The target was a DUF5615 domain-containing protein: MMRFLADENFNNEILRGLRRRVPDIDLTRIQDTELAGKPDTLILEWVAQHNYIVLSHDVNTMRGYFYERLNAELPVPGLFLVHEIKSVGAVIETLELIVLASDDTDWIGEIRYLPF

The starting binder was a nanobody, numbered here straight along its chain: EVQLVESGGGLVQPGGSLRLSCAASGRTFDIIAMAWYRQAPGKGRELVAGIARNYLTRYADSVKGRFTISRDNAKNTLYLQMNSLRPEDTAVYYCAAVGRDGLRRNIWPEGNFDYWGQGTLVTVSS

Backbone model:
Amino acid sequence: MMRFLADENFNNEILRGLRRRVPDIDLTRIQDTELAGKPDTLILEWVAQHNYIVLSHDVNTMRGYFYERLNAELPVPGLFLVHEIKSVGAVIETLELIVLASDDTDWIGEIRYLPF
Amino acid sequence: EVQLVESGGGLVQPGGSLRLSCAASGRTFDIIAMAWYRQAPGKGRELVAGIARNYLTRYADSVKGRFTISRDNAKNTLYLQMNSLRPEDTAVYYCAAVGRDGLRRNIWPEGNFDYWGQGTLVTVSS
């Protein structure tokens, strides 16, 4: 079952809508975990080893860390990036379809911009 | 209500190619995902390939690298390009679709698809 970890700045309207559409979704905010306050590099290592998919608005920084890990041949998680100006409804629908139509292993090492 | 009509089946030699089409009509704007299933004689139906509205795809292991699923949302048409065909690919191929009203986790199992075509026969034989 897919597990999502939303970074601390991720839009809560998206998270609420997604939980409404998929009530049993495994979705956690970083601030509600032991990862709160840790550097993004440590977060990416932890989530890659635990098969979490990261949800983030931090396109430039997270993309940079993702490619640093990829170039160093380190494990990389699935990473979904959302520009803050994108439609909330379109992002929720994309995430709903991802949950319904894919497996957690489909996204290991993948970076995707939502919506798509 | 959605209607699905398959076409493109036929007789082909091993190593050959076929392209299947499935035209969808009716309330097609609600379709969330479409798939090709196949049923060989004496066997149950099995998923061949699926494609979601957002173009996420899934393939059976037995067809990966040989078959390509695609869709044209403007024409409401689903395609299956089948290359390097083998006798084991002989089956009736069915187009299937699921709408938003039938949404449930893990949508690719056969039982989640609400709409089915009549099928098109593919025979791979010398």

Every structure and outcome below reflects how a prediction model saw the interface, and none was measured in a lab.

The first variant, Ile107→Met + Trp108→Ile, changed two neighbours in the binder's CDR3 loop. Ile107 had rested on target Leu100 and Ala101, sharing a backbone hydrogen bond with the leucine, while Trp108 had touched Ala101 and hydrogen-bonded to its backbone. Computed binding went down sharply. The model found no reliable placement for the binder, perhaps partly because isoleucine lacks tryptophan's broad ring and its hydrogen-bond donor.

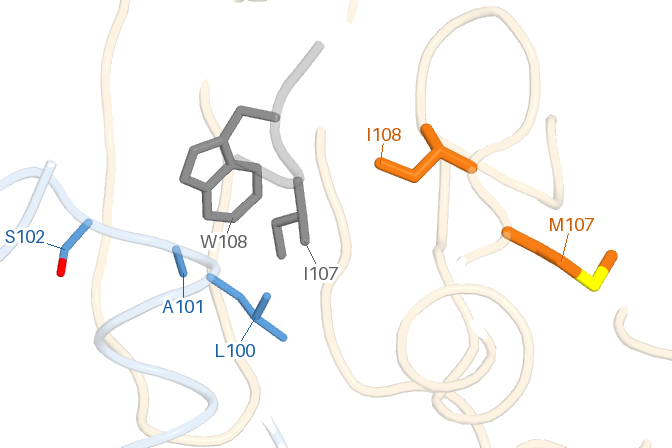
Ile107→Met + Trp108→Ile laid onto the earlier pose near target Leu100 and Ala101, with old side chains gray, new ones orange and target residues blue. In every panel, a dashed line is a polar contact in that particular model; a bond that most other predictions lack is treated as absent in the text.

Leu56→Ile + Leu103→Ile was also made from the starting design. In CDR2, Leu56 had lain against target Ile98, Trp107 and Phe116, and in CDR3, Leu103 had met target Leu100. This variant was predicted to bind better and became the running best. Ile56 traded Phe116 for target Ala101, Ile103 kept its partner, and binder Arg105 left target Val99. These small shifts did not clearly explain the gain.

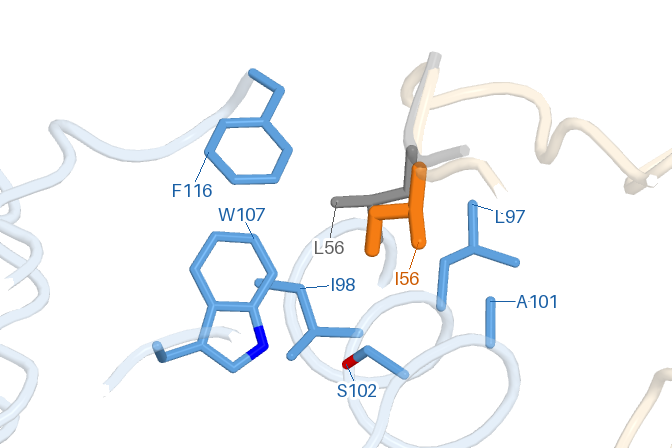
Leu56→Ile among target Ile98, Ala101, Trp107 and Phe116.

Val98→Ile + Asn112→Gly altered two CDR3 residues that had no lasting contact with the target. The pair was predicted to be very damaging, and the binding position became uncertain. Contacts offered no explanation, though these residues may have supported the loop's shape.

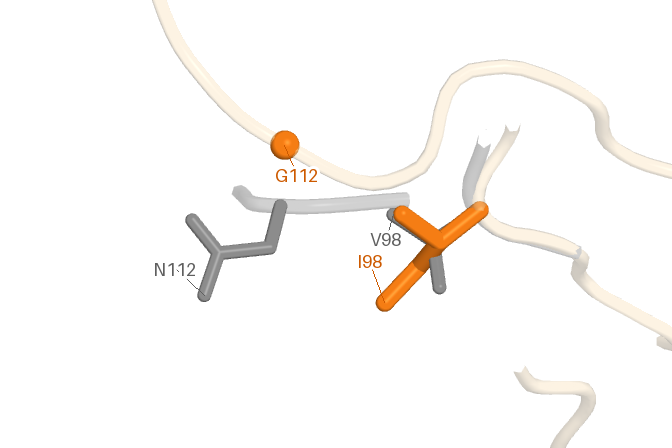
Val98→Ile + Asn112→Gly laid onto the earlier pose, with no target residue near enough to draw.

Next came Arg58→Lys + Ile103→Leu. Arg58 had formed salt bridges with target Asp103 and Asp106, and Ile103 had leaned on target Leu100. Computed binding fell, and no dependable pose emerged. Lysine keeps the charge but may have engaged the aspartates less well than arginine's forked tip, although the leucine could have contributed too.

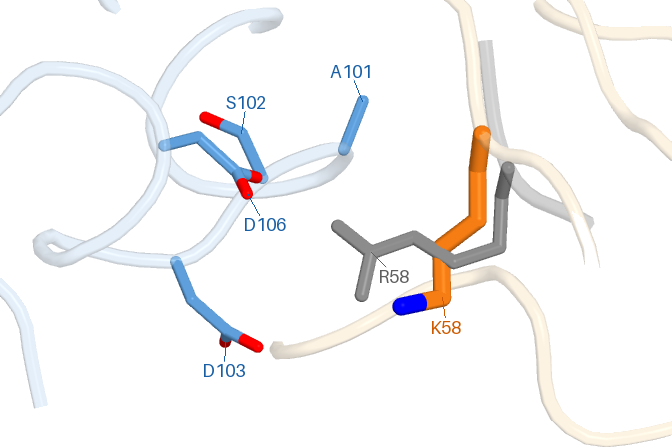
Arg58→Lys beside target Asp103 and Asp106.

In Ile32→Val + Ile56→Ser, the CDR1 residue Ile32 had touched target Leu97, while Ile56 had covered target Ile98, Ala101 and Trp107. The variant was predicted to bind far worse and could not be placed with confidence. Both side chains shrank, and a polar serine was probably a poor match for this oily patch.

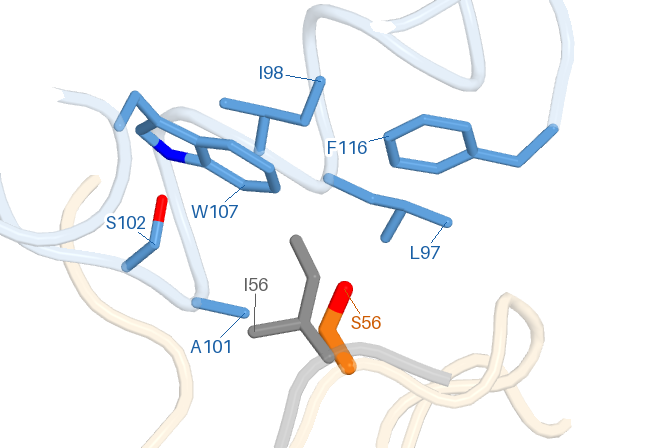
Ile56→Ser laid onto the earlier pose near target Ile98, Ala101 and Trp107.

Arg58→His + Ile103→Trp returned to the arginine paired with target Asp103 and Asp106 and the isoleucine on target Leu100. Computed binding dropped steeply, leaving no trustworthy pose. Histidine, shorter and mostly uncharged, may have failed to hold the salt bridges, or the tryptophan may have been too bulky.

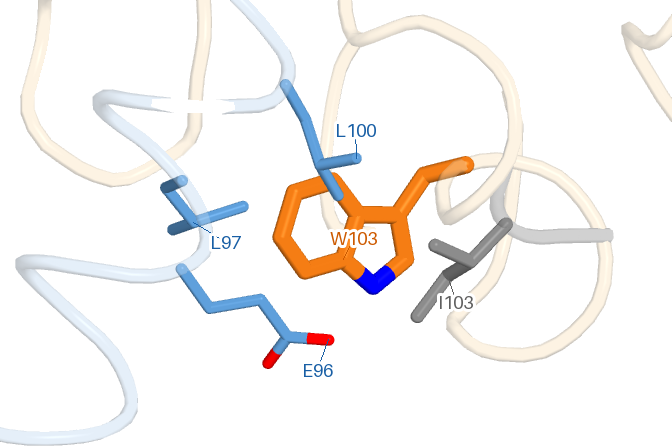
Ile103→Trp laid onto the earlier pose near target Glu96, Leu97 and Leu100.

Ala52→Val + Arg105→Tyr replaced a CDR2 alanine that only grazed target Ala101 and a CDR3 arginine salt-bridged to target Asp24. The combination was predicted to be advantageous, and both mutations joined the running best. Val52 reached target Leu97, while Tyr105 settled against target Met1 and Leu100 and hydrogen-bonded to the Met1 backbone. Nearby, binder Arg53 and Ile56 gained contact with target Leu97, and binder Tyr55 with target Phe116. Binder Asn54 let go of both, and Ile56 left Ala101. Added nonpolar packing plausibly outweighed the lost salt bridge, but neither mutation was tested alone.

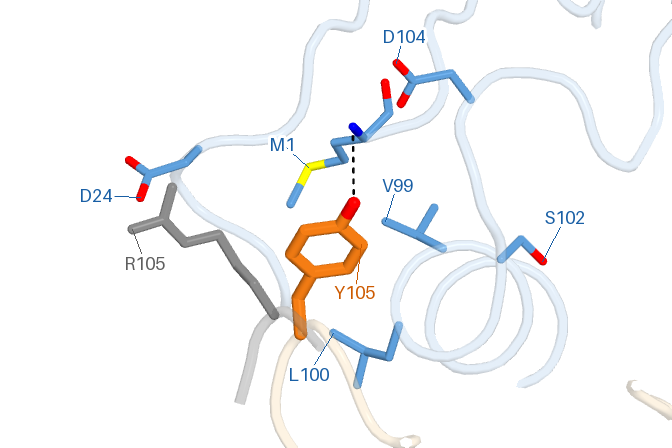
Arg105→Tyr among target Met1, Asp24 and Leu100.

Arg104→Met + Ile107→Trp followed. Arg104 had merely brushed target Leu100, whereas Ile107 had held its backbone and nestled against it and Ala101. Computed binding went down. Met104 stayed at the margin, and the new tryptophan made no stable contact. Binder Val52 and Ile56 picked up target Ala101, but Ile56 lost target Phe116, Arg58 its bridge to target Asp106, and Tyr105 its hydrogen bond. The large ring may have fitted badly and shifted the interface.

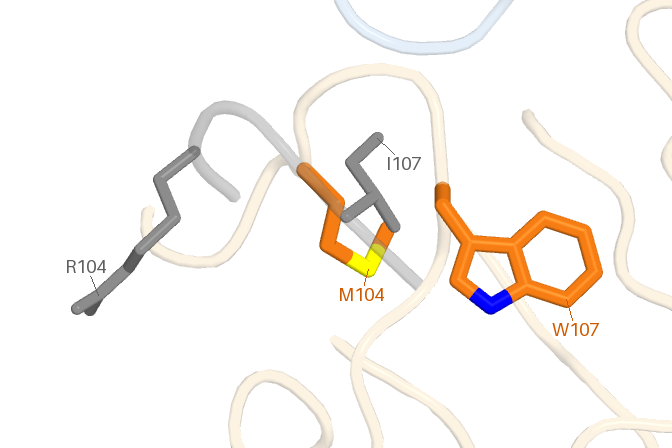
Arg104→Met + Ile107→Trp, with the old binder laid onto the new pose and no target residue near enough to draw.

Val52→Tyr + Trp108→Thr swapped the valine on target Leu97 and the tryptophan hydrogen-bonded to target Ala101. The result was predicted to bind much worse, with no convincing arrangement of the two proteins. Tyrosine may have crowded a space that accepted alanine and valine, and threonine was probably too short to stand in for tryptophan.

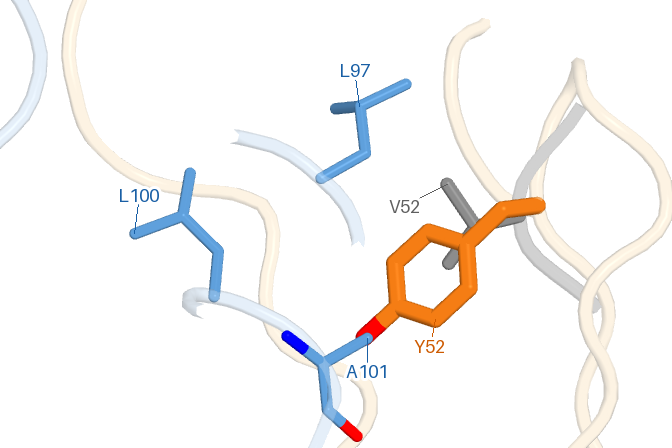
Val52→Tyr laid onto the earlier pose near target Leu97, Leu100 and Ala101.

Ile56→Leu + Ile103→Leu restored the two original leucines. By now Ile56 sat on target Leu97, Ile98 and Phe116, with Ile103 still on target Leu100. Computed binding went up, making this the running best. Leu56 kept those partners and added target Trp107, Leu103 stayed on Leu100, and binder Arg53 came off Leu97. Since the opposite swap had helped earlier, the preferred side-chain shapes seemed to depend on whether Val52 and Tyr105 were present.

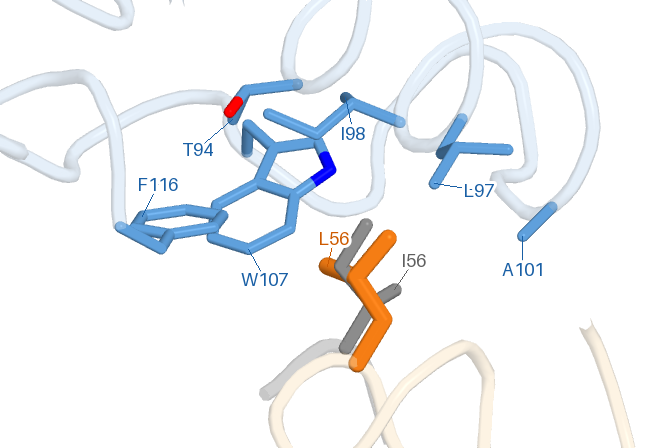
Ile56→Leu among target Leu97, Ile98, Trp107 and Phe116.

Tyr105→Asp + Asn106→Gly changed the tyrosine lying on target Met1 and Leu100, along with an asparagine that scarcely reached Leu100. This was predicted to be damaging. Asp105 found no steady partner, and Gly106 remained peripheral. Losing the ring's packing and hydrogen bond was a likely cause, and a negative charge near target Asp104 may have added to it.

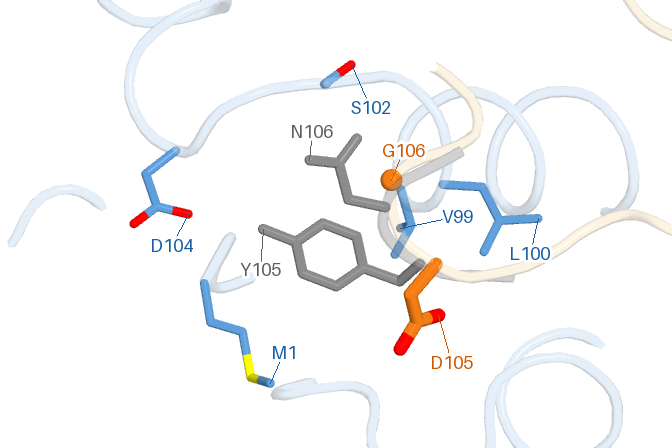
Tyr105→Asp + Asn106→Gly near target Met1, Leu100 and Asp104.

Before Ile32→Leu + Leu56→Val, both residues had touched target Leu97, and Leu56 had also spanned target Ile98, Trp107 and Phe116. The variant was predicted to bind worse. Leu32 only skimmed Leu97, which binder Arg53 now contacted, and Val56 reached just Ile98 and Ala101. Both replacements were still hydrophobic, suggesting that length and branching mattered as well.

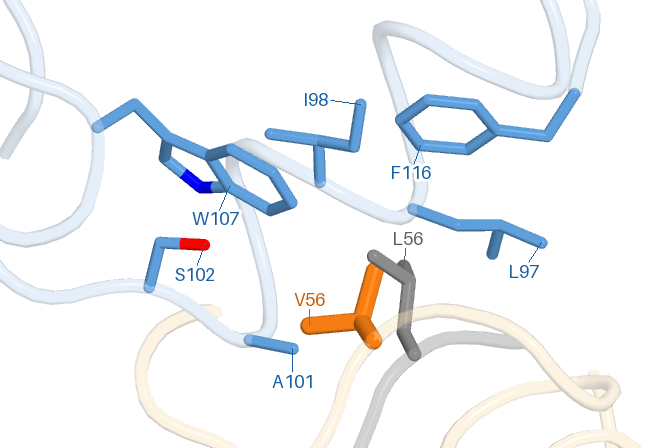
Leu56→Val among target Leu97, Ile98, Ala101 and Phe116.

Arg53→Gly + Leu56→Gly involved the arginine bridged to target Glu93 and that same leucine on the hydrophobic patch. Computed binding fell a long way, and the model could not settle on a pose. Glycine has no side chain to supply charge or packing, and the pair may also have loosened CDR2.

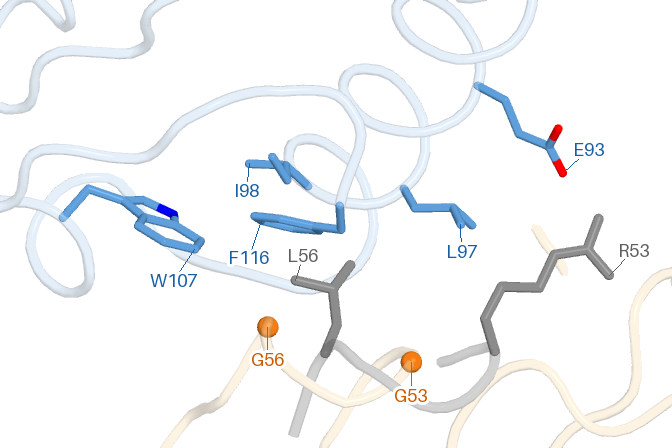
Arg53→Gly + Leu56→Gly near target Glu93, Leu97, Ile98 and Phe116.

With Arg100→Val + Leu103→Ile, the changes were back in CDR3. Arg100 had paired with target Glu93 and Glu96 while sitting near the like charge of target Arg21, and Leu103 had touched target Leu100. Predicted binding declined. Val100 had no consistent contact, while Ile103 kept the leucine's partner. The salt bridges were probably worth more than any relief from repulsion.

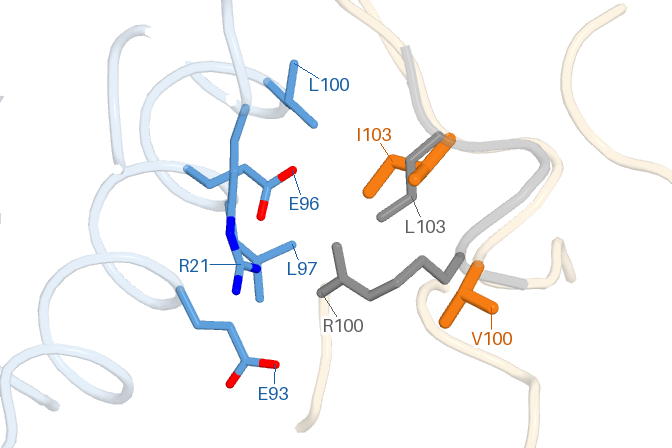
Arg100→Val + Leu103→Ile near target Arg21, Glu93, Glu96 and Leu100.

Leu56→Val + Ile107→Phe replaced the leucine on target Leu97, Ile98, Trp107 and Phe116 and the isoleucine bonded to the backbone of target Leu100. Together they were predicted to be severely damaging. Val56 gained target Ala101 but lost Leu97 and Phe116, and Phe107 touched Leu100 and Ala101 without the backbone bond. Binder Arg53 met Leu97, while Arg100 lost its bridge to target Glu93. The ring may have pushed the backbones apart, compounding valine's short reach.

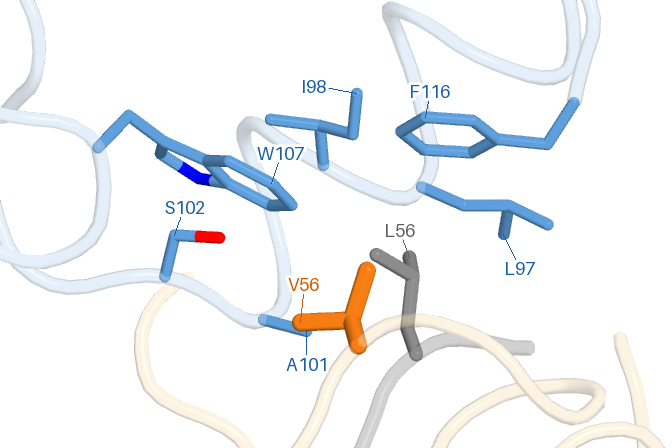
Leu56→Val beside target Ile98, Ala101, Trp107 and Phe116.

In Tyr55→Gln + Ile107→Trp, the tyrosine had rested on target Phe116 and the isoleucine on target Leu100 and Ala101. Computed binding went far down, and no reliable pose remained. Bulk at binder position 107 was again a suspect, possibly along with the loss of the aromatic contact.

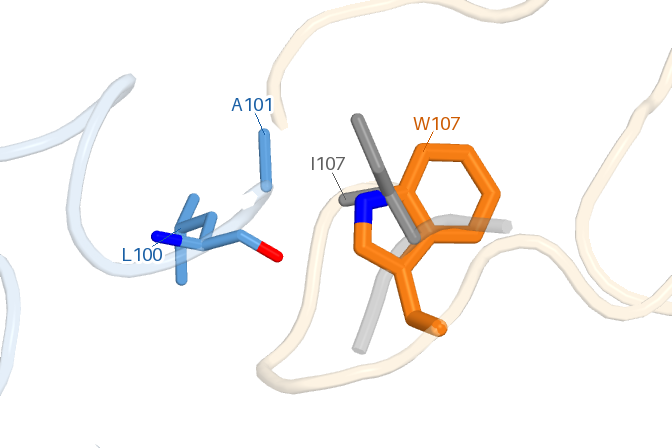
Ile107→Trp laid onto the earlier pose beside target Leu100 and Ala101.

The best design overall was the one with the restored leucines, which differed from the start only by Ala52→Val + Arg105→Tyr. It was predicted to bind far better than the starting nanobody, with moderate confidence in the modelled interface.

Its sequence was: EVQLVESGGGLVQPGGSLRLSCAASGRTFDIIAMAWYRQAPGKGRELVAGIVRNYLTRYADSVKGRFTISRDNAKNTLYLQMNSLRPEDTAVYYCAAVGRDGLRYNIWPEGNFDYWGQGTLVTVSS

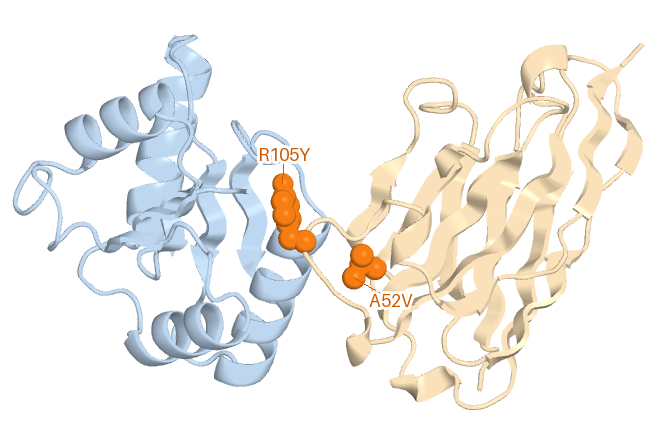
The final complex, with the target pale blue, the binder pale orange, and Ala52→Val + Arg105→Tyr as orange spheres.

On this target, the predictions favored a binder that covered the helix bearing Leu97, Ile98, Leu100 and Ala101 with modestly sized hydrophobic side chains. On the binder, that meant isoleucine at 32 and 107, valine at 52, and leucine at 56 and 103, where isoleucines were preferred only in the starting background. Binder aromatics added to this core: Tyr55 on target Phe116, and Tyr105 and Trp108 hydrogen-bonded to the target backbone. Binder arginines at 53, 58 and 100 met the target's acidic Glu93, Glu96 and Asp103.

The predictions disfavored variants that shortened binder residue 56, put a large ring at 52, 103 or 107, removed the rings at 55, 105 or 108, or replaced those arginines. Even changing binder Val98 and Asn112, away from the contacts, was costly in the model. Because the mutations always came in pairs, each preference at a single position remains an inference.